Designing a minibinder against a Bifidobacterium HNH endonuclease

Target sequence: MNAIEAERLRRRIDAKTDKQAGGHWIWTAHADSSGHPVISIGNKPRQARRVAYELAHGTVPAGMVVTAICGVPACVNPGHLEAVTRSQADTRRKASSLSTTGVRGVTWRKDRNCYLVAIRINGRRHRKSGFHTIEEAARYIQTMRNQ

Starting binder sequence: GNVSAEEAYETVKRVAKKQDPEIIAKLLSAEKNRFIFRIAYKDMPEEALGNILIKYVEKDKEWEYKLLFDNGSYTPHYEDTFEDAVREAVHDAA

The predicted pose of the binder on its target:
């Protein structure tokens, strides 16, 4: 990857992050079925945390994965990321849990000043934003569950 | 939802320009309330940053959008208006 391509990729990542208190860079774009940040490169899904890490710190060794040491799953700040073995990553995921709006699947989107619904209902993933209150978002979830 | 191909293209062009002046959108396919766009850099218009599908779901009266990849498509997302669906899809793809 040449310097122009790297700078374009950095700008793409920056445009998809919401910088918050505590130094977290919260991913605001697409995520995979497990909720992990995804960026499209060469028309293929790539793990955004790995991309961000490699842009800042260099190539990740084979057999290693990139995880957030801050415990915030959507954080892509390279200063909050580390390359670890899969065994280490599994241990840390089990130990990490951060609170949200108090309603599962409902999060605040600062960049749109609204709530986002992102949950799995009846084996299907539902993601929709534009809700102005937690109650609106919760009603949407209930409506989708009754289908 | 009822959006013509011309309205869809004008909306996507405007949204793409606002997102990043270095990117463009190209309409790849248009059917009634079902559109596919390529998002790319102006100087590399044939190399997709991402391809997006946006379609109206009559049953739920909402717009569905998703990224399209070489090996399939990703999880669909939903918005109430076409413009919001375009805005979010371009945000994901660009």
């Amino acid at each position: 990857m040449n310097a122009i391509e790297a700078e374009r990729l950095r700008r793409r990542i920056d445009a998809k992050t919401d910088k918050q208190a505590g130094g977290h860079w919260i991913w605001t774009a697409h995520a995979d079925s497990s909720g992990h940040p995804v960026i499209s490169i060469g028309n293929k899904p790539r793990q955004a945390r790995r991309v961000a890490y490699e842009l800042a710190h260099g190539t990740v060794p084979a057999g290693m994965v990139v995880t957030a040491i801050c415990g915030v799953p959507a954080c892509v700040n390279p200063g909050h990321l580390e390359a670890v073995t899969r065994s280490q990553a599994d241990t840390r995921r089990k130990a990490s849990s951060l609170s949200t709006t108090g309603v599962r699947g409902v999060t605040w989107r600062k960049d749109r000043n609204c709530y986002l619904v992102a949950i799995r209902i009846n084996g299907r993933r539902h993601r929709k934003s534009g809700f102005h209150t937690i109650e609106e978002a919760a009603r949407y979830i209930q409506t989708m569950r009754n289908q | 939802g009822n959006v013509s191909a011309e309205e869809a293209y004008e909306t996507v062009k405007r949204v793409a320009k606002k997102q990043d002046p270095e990117i463009i959108a190209k309409l790849l396919s248009a059917e009634k309330n079902r559109f596919i766009f390529r998002i790319a850099y102006k100087d590399m218009p044939e190399e997709a940053l991402g391809n997006i599908l946006i379609k109206y779901v009559e049953k739920d009266k909402e717009w569905e959008y998703k990224l399209l990849f070489d090996n399939g498509s990703y999880t669909p997302h939903y918005e109430d208006t076409f413009e919001d669906a375009v805005r979010e899809a371009v945000h994901d793809a660009a």

All structures and changes in binding described here are computed predictions, and none has been checked by experiment.

What happens when the binder receives Ala93→Lys and Ala94→Leu? Predicted affinity falls far below that of the template, the best design so far, which here is the starting binder. Both alanines close the chain and form backbone hydrogen bonds to the target's Arg12, with Ala94 also reaching Lys16. The mutant has no reliable docked structure, so crowding or repulsion there is only a guess.

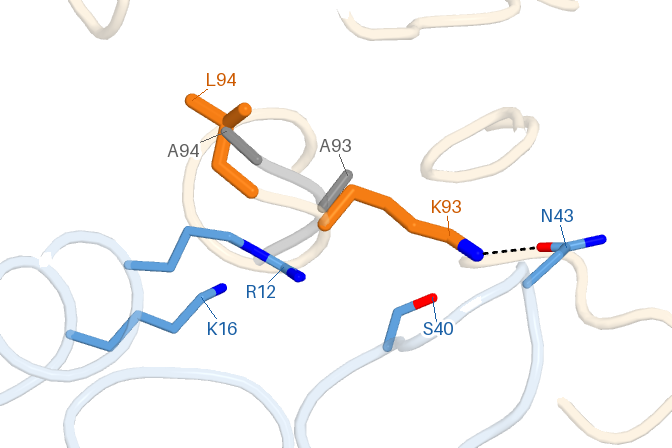
Ala93→Lys and Ala94→Leu near the target's Arg12 and Lys16, with old side chains gray, new ones orange and target residues blue. The close-ups each come from a single predicted structure, whose polar contacts are dashed; the discussion ignores those that don't recur across predictions.

How do Glu88→Phe and Asp92→Ile, both in the second helix, fare? They are expected to reduce affinity. Position 88 makes no lasting contact either way. Asp92 lies against the target's His30 and hydrogen-bonds to its backbone, whereas isoleucine, lacking a polar side chain, rests on Ala29 instead. The binder's Tyr74 also leaves the target's Val38 and Pro45.

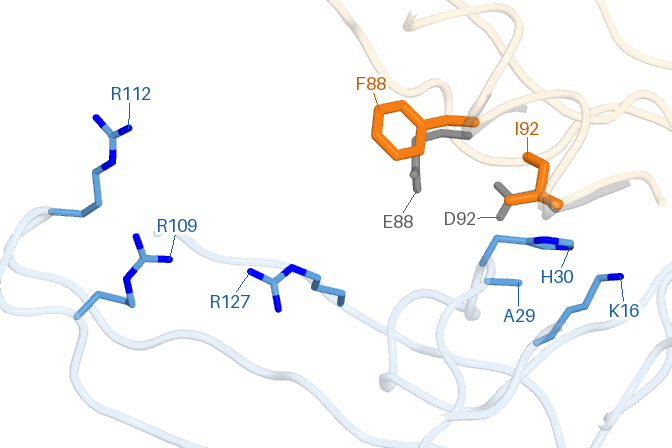
Asp92→Ile and Glu88→Phe with the target's Ala29, His30, Arg109 and Arg112.

What about Phe69→Ser with Tyr78→Met? A large drop in affinity is predicted, and the complex cannot be modelled with confidence. The template's Phe69 extends from a loop over the target's Ser40, Lys44 and Pro45, while Tyr78 has no stable partner. Shrinking the ring to a serine is therefore the likelier cause.

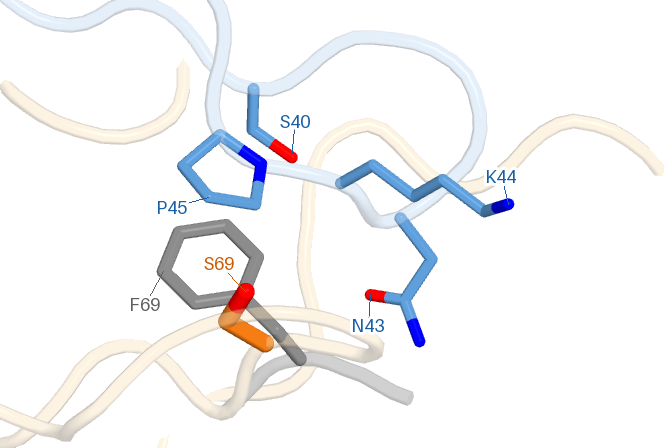
Phe69→Ser laid onto the template's pose, beside the target's Ser40, Asn43, Lys44 and Pro45.

Can the binder take Leu49→Lys, Leu68→Arg, Tyr78→Leu and Ala94→Val together? This mutant is expected to reduce affinity sharply, and its placement is uncertain. Leu49, on the third strand, leans on the target's Arg12, and Leu68 grazes Asn43. Added positive charge may suit this basic surface poorly, but the mutations cannot be judged separately.

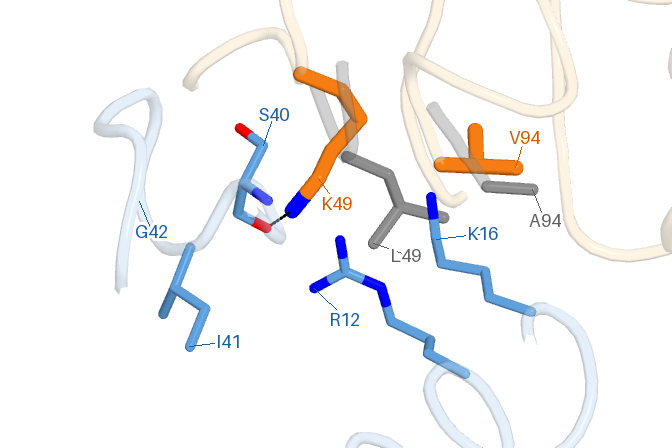
Leu49→Lys and Ala94→Val near the target's Arg12, Lys16 and Ser40.

What does Ala94→Gln do alone? It lowers predicted affinity. Glutamine keeps the backbone hydrogen bonds to the target's Arg12 and Lys16, but the binder's Ala93 loses its own to Arg12, while Tyr78 picks up the target's His126. A larger terminal side chain seems to unsettle its neighbor.

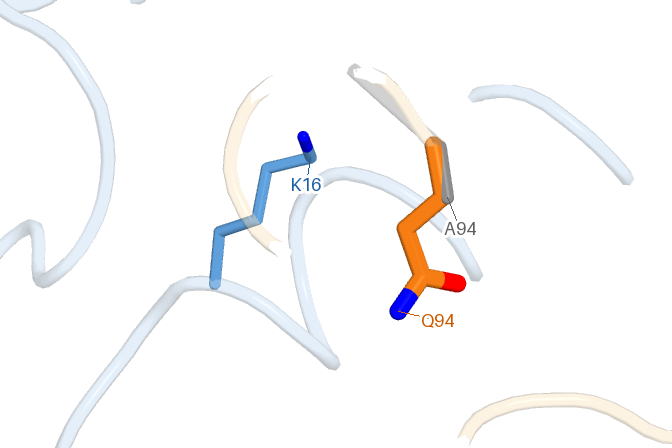
Ala94→Gln beside the target's Lys16.

And reversing a loop charge with Glu22→Arg? This too is expected to reduce affinity. Glu22 forms salt bridges with Arg8 and Arg11 on a target helix. Arginine gives these up and sets a positive charge next to Arg11, which a new hydrogen bond from the binder's His77 to the target's Arg127 evidently cannot offset.

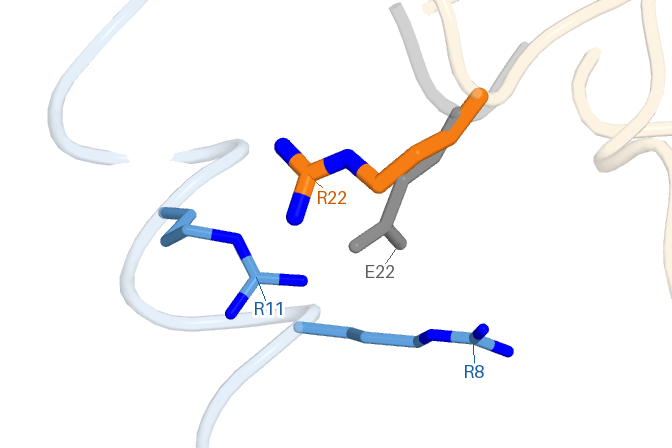
Glu22→Arg facing the target's Arg8 and Arg11.

What comes of the strand mutations Ile24→Val, Lys26→Gln, Leu49→Ile and His77→Asp? They are expected to enhance affinity, and the mutant becomes the template. Positions 24 and 26 stay off the target. Ile49 gives up leucine's contact with the target's Arg12, keeps the backbone bond to Ser40 and pairs backbone to backbone with Asn43, which the binder's Ala48 and Leu68 now also hydrogen-bond. Where His77 only brushed the target's His30, Asp77 forms a salt bridge with Arg127. Either the backbone pairing or the new charge could explain the gain.

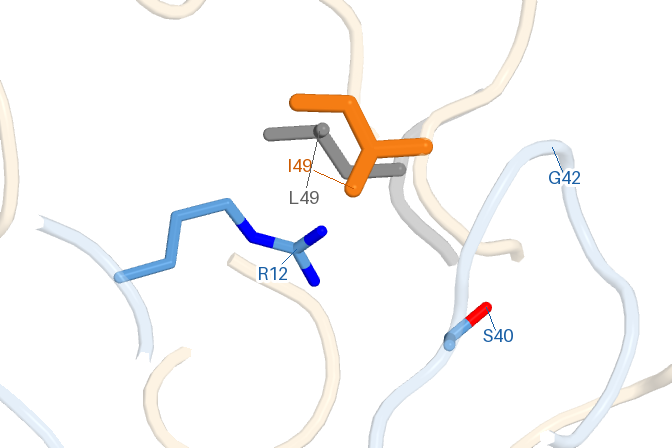
Leu49→Ile with the target's Arg12, Ser40 and Gly42.

Are the modest substitutions Glu22→Asp, Ile49→Val, Asp77→Asn and Ala94→Ser tolerated? Computed affinity drops steeply. Asp22, perhaps too short, no longer holds the target's Arg8 and Arg11, and Asn77 trades the Arg127 salt bridge for a hydrogen bond. The binder's Val49 and Leu68 lose backbone bonds to the target's Asn43, and Ala93 again lets go of Arg12.

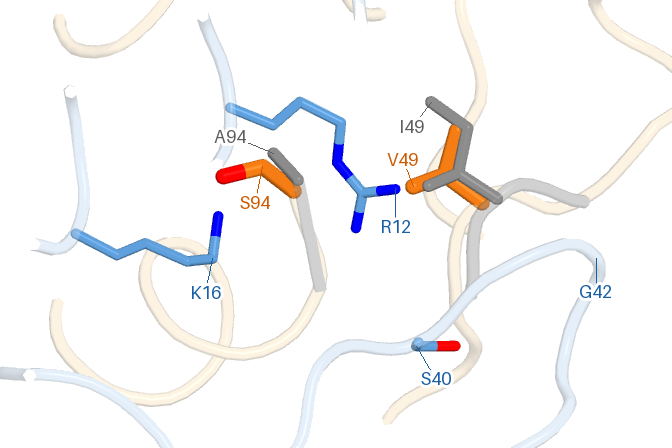
Ile49→Val and Ala94→Ser near the target's Arg12, Lys16 and Ser40.

How does a mutant with Asp43→Glu, Leu67→Tyr, Asp70→Ser and Ala93→Glu compare? It is expected to bind far more weakly, with no trustworthy arrangement on the target. In the template, Asp43 pairs with the target's Arg8, Leu67 rests on His30, Asp70 hydrogen-bonds to Asn43 and Ala93 to Arg12. Any of these could be responsible.

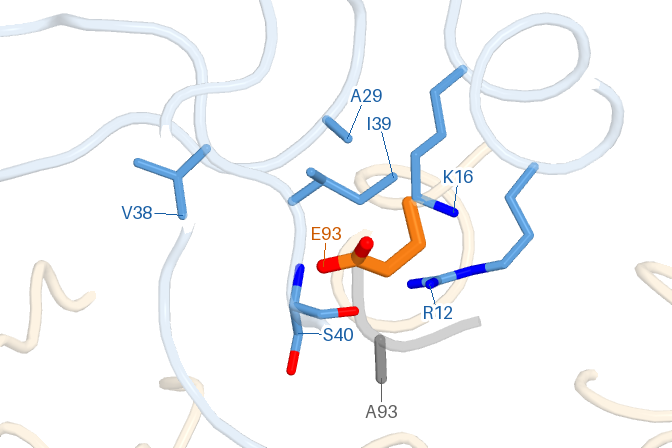
Ala93→Glu laid onto the template's pose, near the target's Arg12, Lys16 and Ala29.

What follows from Leu68→Met and Phe69→Met? The prediction is reduced affinity. Met69 covers the same target residues as the ring did, Ser40, Asn43, Lys44 and Pro45, but Met68 loses the backbone bond to Asn43. Farther away, the binder's Glu62 and Asp77 part from the target's Lys128 and Arg127. Flexible methionines may hold the binder less firmly in position.

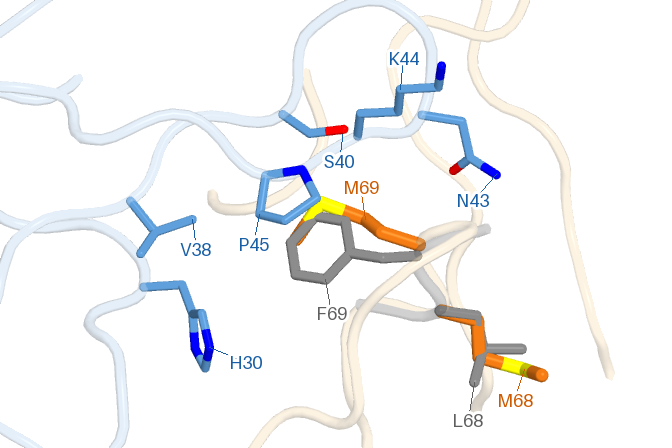
Phe69→Met and Leu68→Met beside the target's Ser40, Asn43, Lys44 and Pro45.

What if Ala48→Gln accompanies Asp92→Thr? The pair is expected to reduce affinity greatly. The loop residue Gln48 still touches the target's Asn43, but its backbone pairing is gone, as are the contacts of the binder's Asn51 there. Thr92 stays against the target's His30 without the aspartate's hydrogen bond, and the binder's Leu67 slips off that histidine. Disturbing both sites probably explains the size of the loss.

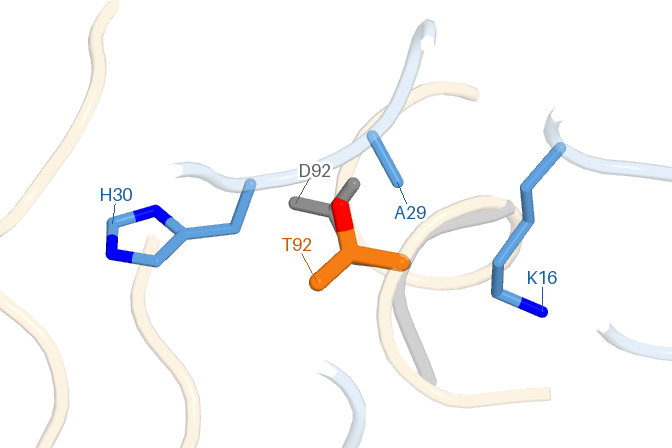
Asp92→Thr with the target's Lys16, Ala29 and His30.

Where do Asp70→Phe, Tyr78→Glu, Glu79→Val and Asp80→Tyr lead? Predicted affinity is much lower, and no dependable complex emerges. The template's Asp70 hydrogen-bonds to the target's Asn43, Tyr78 pairs with the backbone of Arg127, and Glu79 and Asp80 form salt bridges with Arg112 and Lys128. Swapping these acids for greasy side chains plausibly removes too much polar bonding.

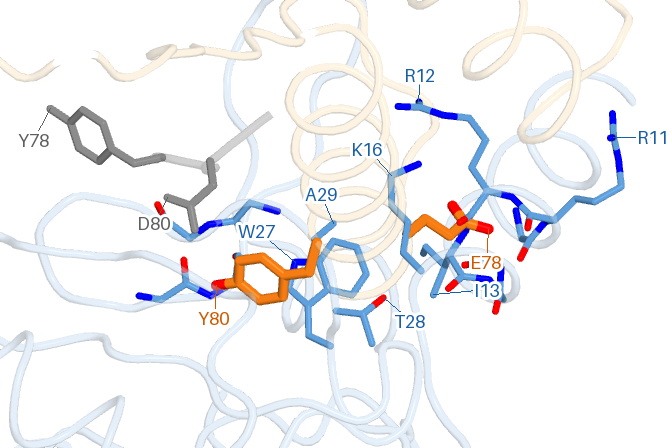
Tyr78→Glu and Asp80→Tyr laid onto the template's pose, with target residues including Arg12, Lys16, Trp27 and His30.

Do Ile49→Val and Phe69→Trp make a difference? Affinity is expected to stay about the same, so the template is kept. This time Val49 preserves the backbone bonds to the target's Ser40 and Asn43, suggesting that valine alone did not cause the earlier steep drop. Trp69 still covers the target's Asn43, Lys44 and Pro45, exchanging Ser40 for Val38.

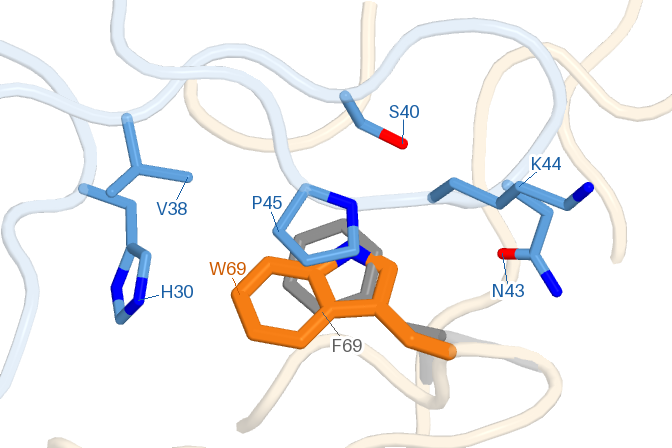
Phe69→Trp near the target's Val38, Asn43, Lys44 and Pro45.

What is the effect of Glu22→Asn, Tyr78→Trp, Glu88→Ser and Ala94→Val? They are expected to reduce affinity. Neutral Asn22 abandons the target's Arg8 and Arg11, and Ser88 drops the salt bridges that Glu88 makes in this template with Arg109 and Arg112. Trp78 leaves the target's Arg127 and Lys128, and Val94 keeps Arg12 but not Lys16. The blame cannot be apportioned.

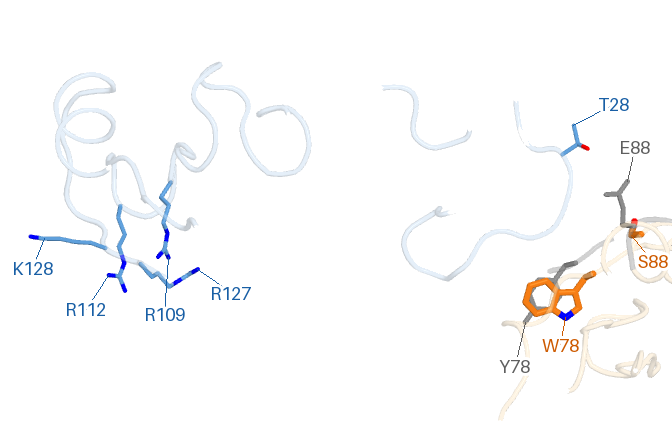
Tyr78→Trp and Glu88→Ser with the target's Arg109, Arg112, Arg127 and Lys128.

How about Tyr41→Phe, Glu62→Pro, Glu88→Lys and Ala93→Gly? Predicted affinity hardly moves, and the template stands. Phe41, on the second strand, lies against the target's Arg8 as tyrosine did, so the hydroxyl appears dispensable. Salt bridges to the target's Lys128, Arg109 and Arg112 vanish, Gly93 only skims Arg12, and some Asn43 contacts go, while the binder's Ile49 gains a backbone bond to the target's Gly42. Those salt bridges may contribute little.

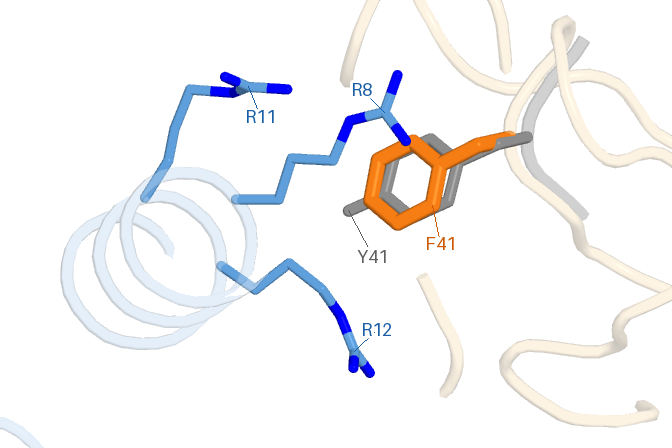
Tyr41→Phe beside the target's Arg8, Arg11 and Arg12.

Does Lys55→Ala, on the third strand, matter? It is expected to enhance affinity and is carried into the template. Neither side chain settles on the target, and the binder's Tyr78 merely loses touch with the target's Lys128, so contacts do not explain the gain. Less positive charge near a basic target is one possibility.

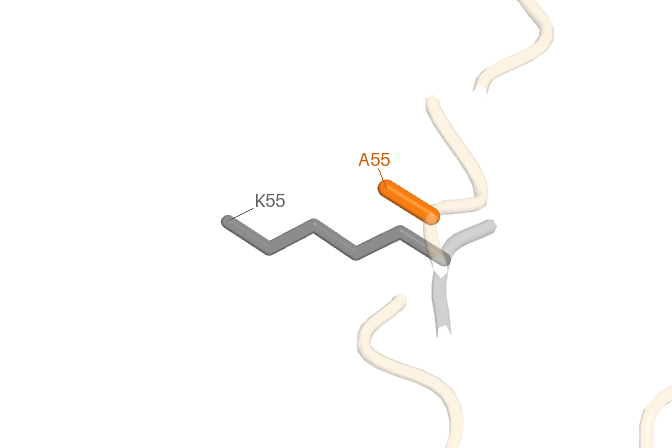
Lys55→Ala, with no target residue close enough to be drawn.

What happens with Ala48→Glu and Ala94→Leu? Modelled affinity falls a long way, and the binding position becomes uncertain. These alanines make backbone hydrogen bonds, Ala48 to the target's Asn43 and Ala94 to Arg12 and Lys16. Every enlargement tried at either position accompanies a predicted loss, hinting that small residues fit best.

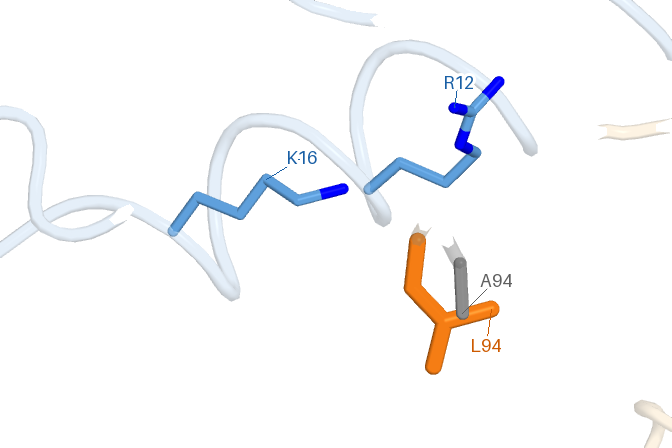
Ala94→Leu near the target's Arg12 and Lys16.

And Tyr9→Lys with Gln19→Lys, both in the first helix? These are expected to enhance affinity, making this mutant the template. Position 9 stays clear of the target, position 19 only grazes its Ala15 before and after, and the binder's Thr75 leaves the target's Arg125. The contacts offer no explanation, though added positive charge is evidently not always harmful.

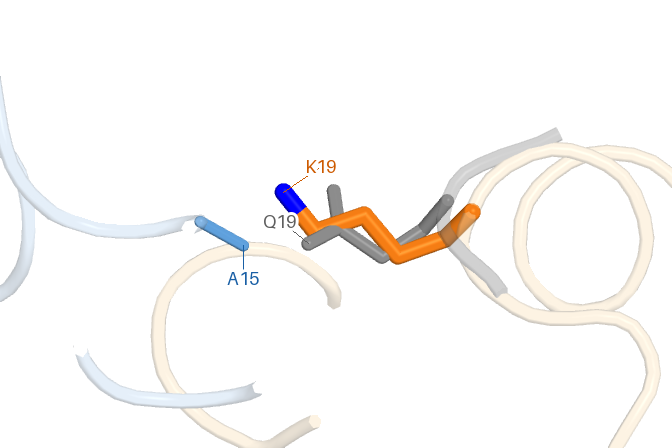
Gln19→Lys beside the target's Ala15.

That mutant is the best design overall, predicted to bind far better than the start and with a confidently modelled interface. It carries Tyr9→Lys, Gln19→Lys, Ile24→Val, Lys26→Gln, Leu49→Ile, Lys55→Ala and His77→Asp.

Final binder sequence: GNVSAEEAKETVKRVAKKKDPEIVAQLLSAEKNRFIFRIAYKDMPEEAIGNILIAYVEKDKEWEYKLLFDNGSYTPDYEDTFEDAVREAVHDAA

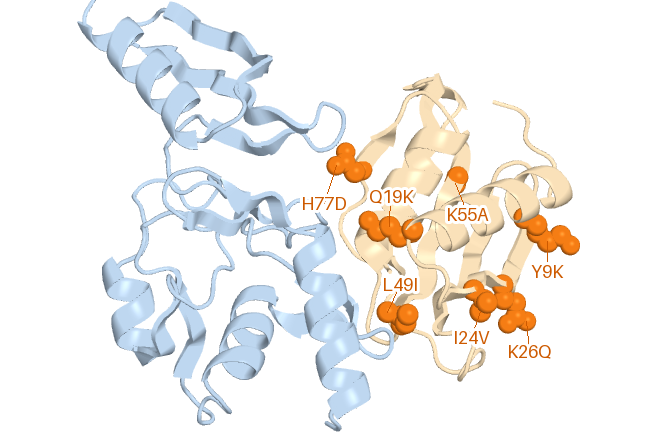
The whole final complex, with the target pale blue, the binder pale orange and side chains that differ from the start as orange spheres.

The predictions favor acids facing the target's Arg8 and Arg11, supplied by the binder's Asp20, Glu22 and Asp43, with an aromatic ring at position 41. Around the target's Ser40 to Pro45, they favor backbone hydrogen bonds from Ile49, Asn51, Leu68 and Asp70, a small residue at 48, a branched hydrophobic one at 49 and a large ring at 69. The target's His30 is met by Leu67, Tyr74 and the hydrogen-bonding Asp92, while His91 bonds to its Thr28 and Lys16, and small terminal residues offer their backbones to Arg12 and Lys16.

Salt bridges to the target's Arg109, Arg112, Arg127 and Lys128 look less essential and are absent from the final interface. The predictions argue against reversing the charge of the binder's Glu22 or enlarging Ala94. On the weaker evidence of combined mutations, they also discourage shortening or neutralizing Glu22, enlarging Ala48, removing the ring at 69, or replacing Asp70 or Asp92.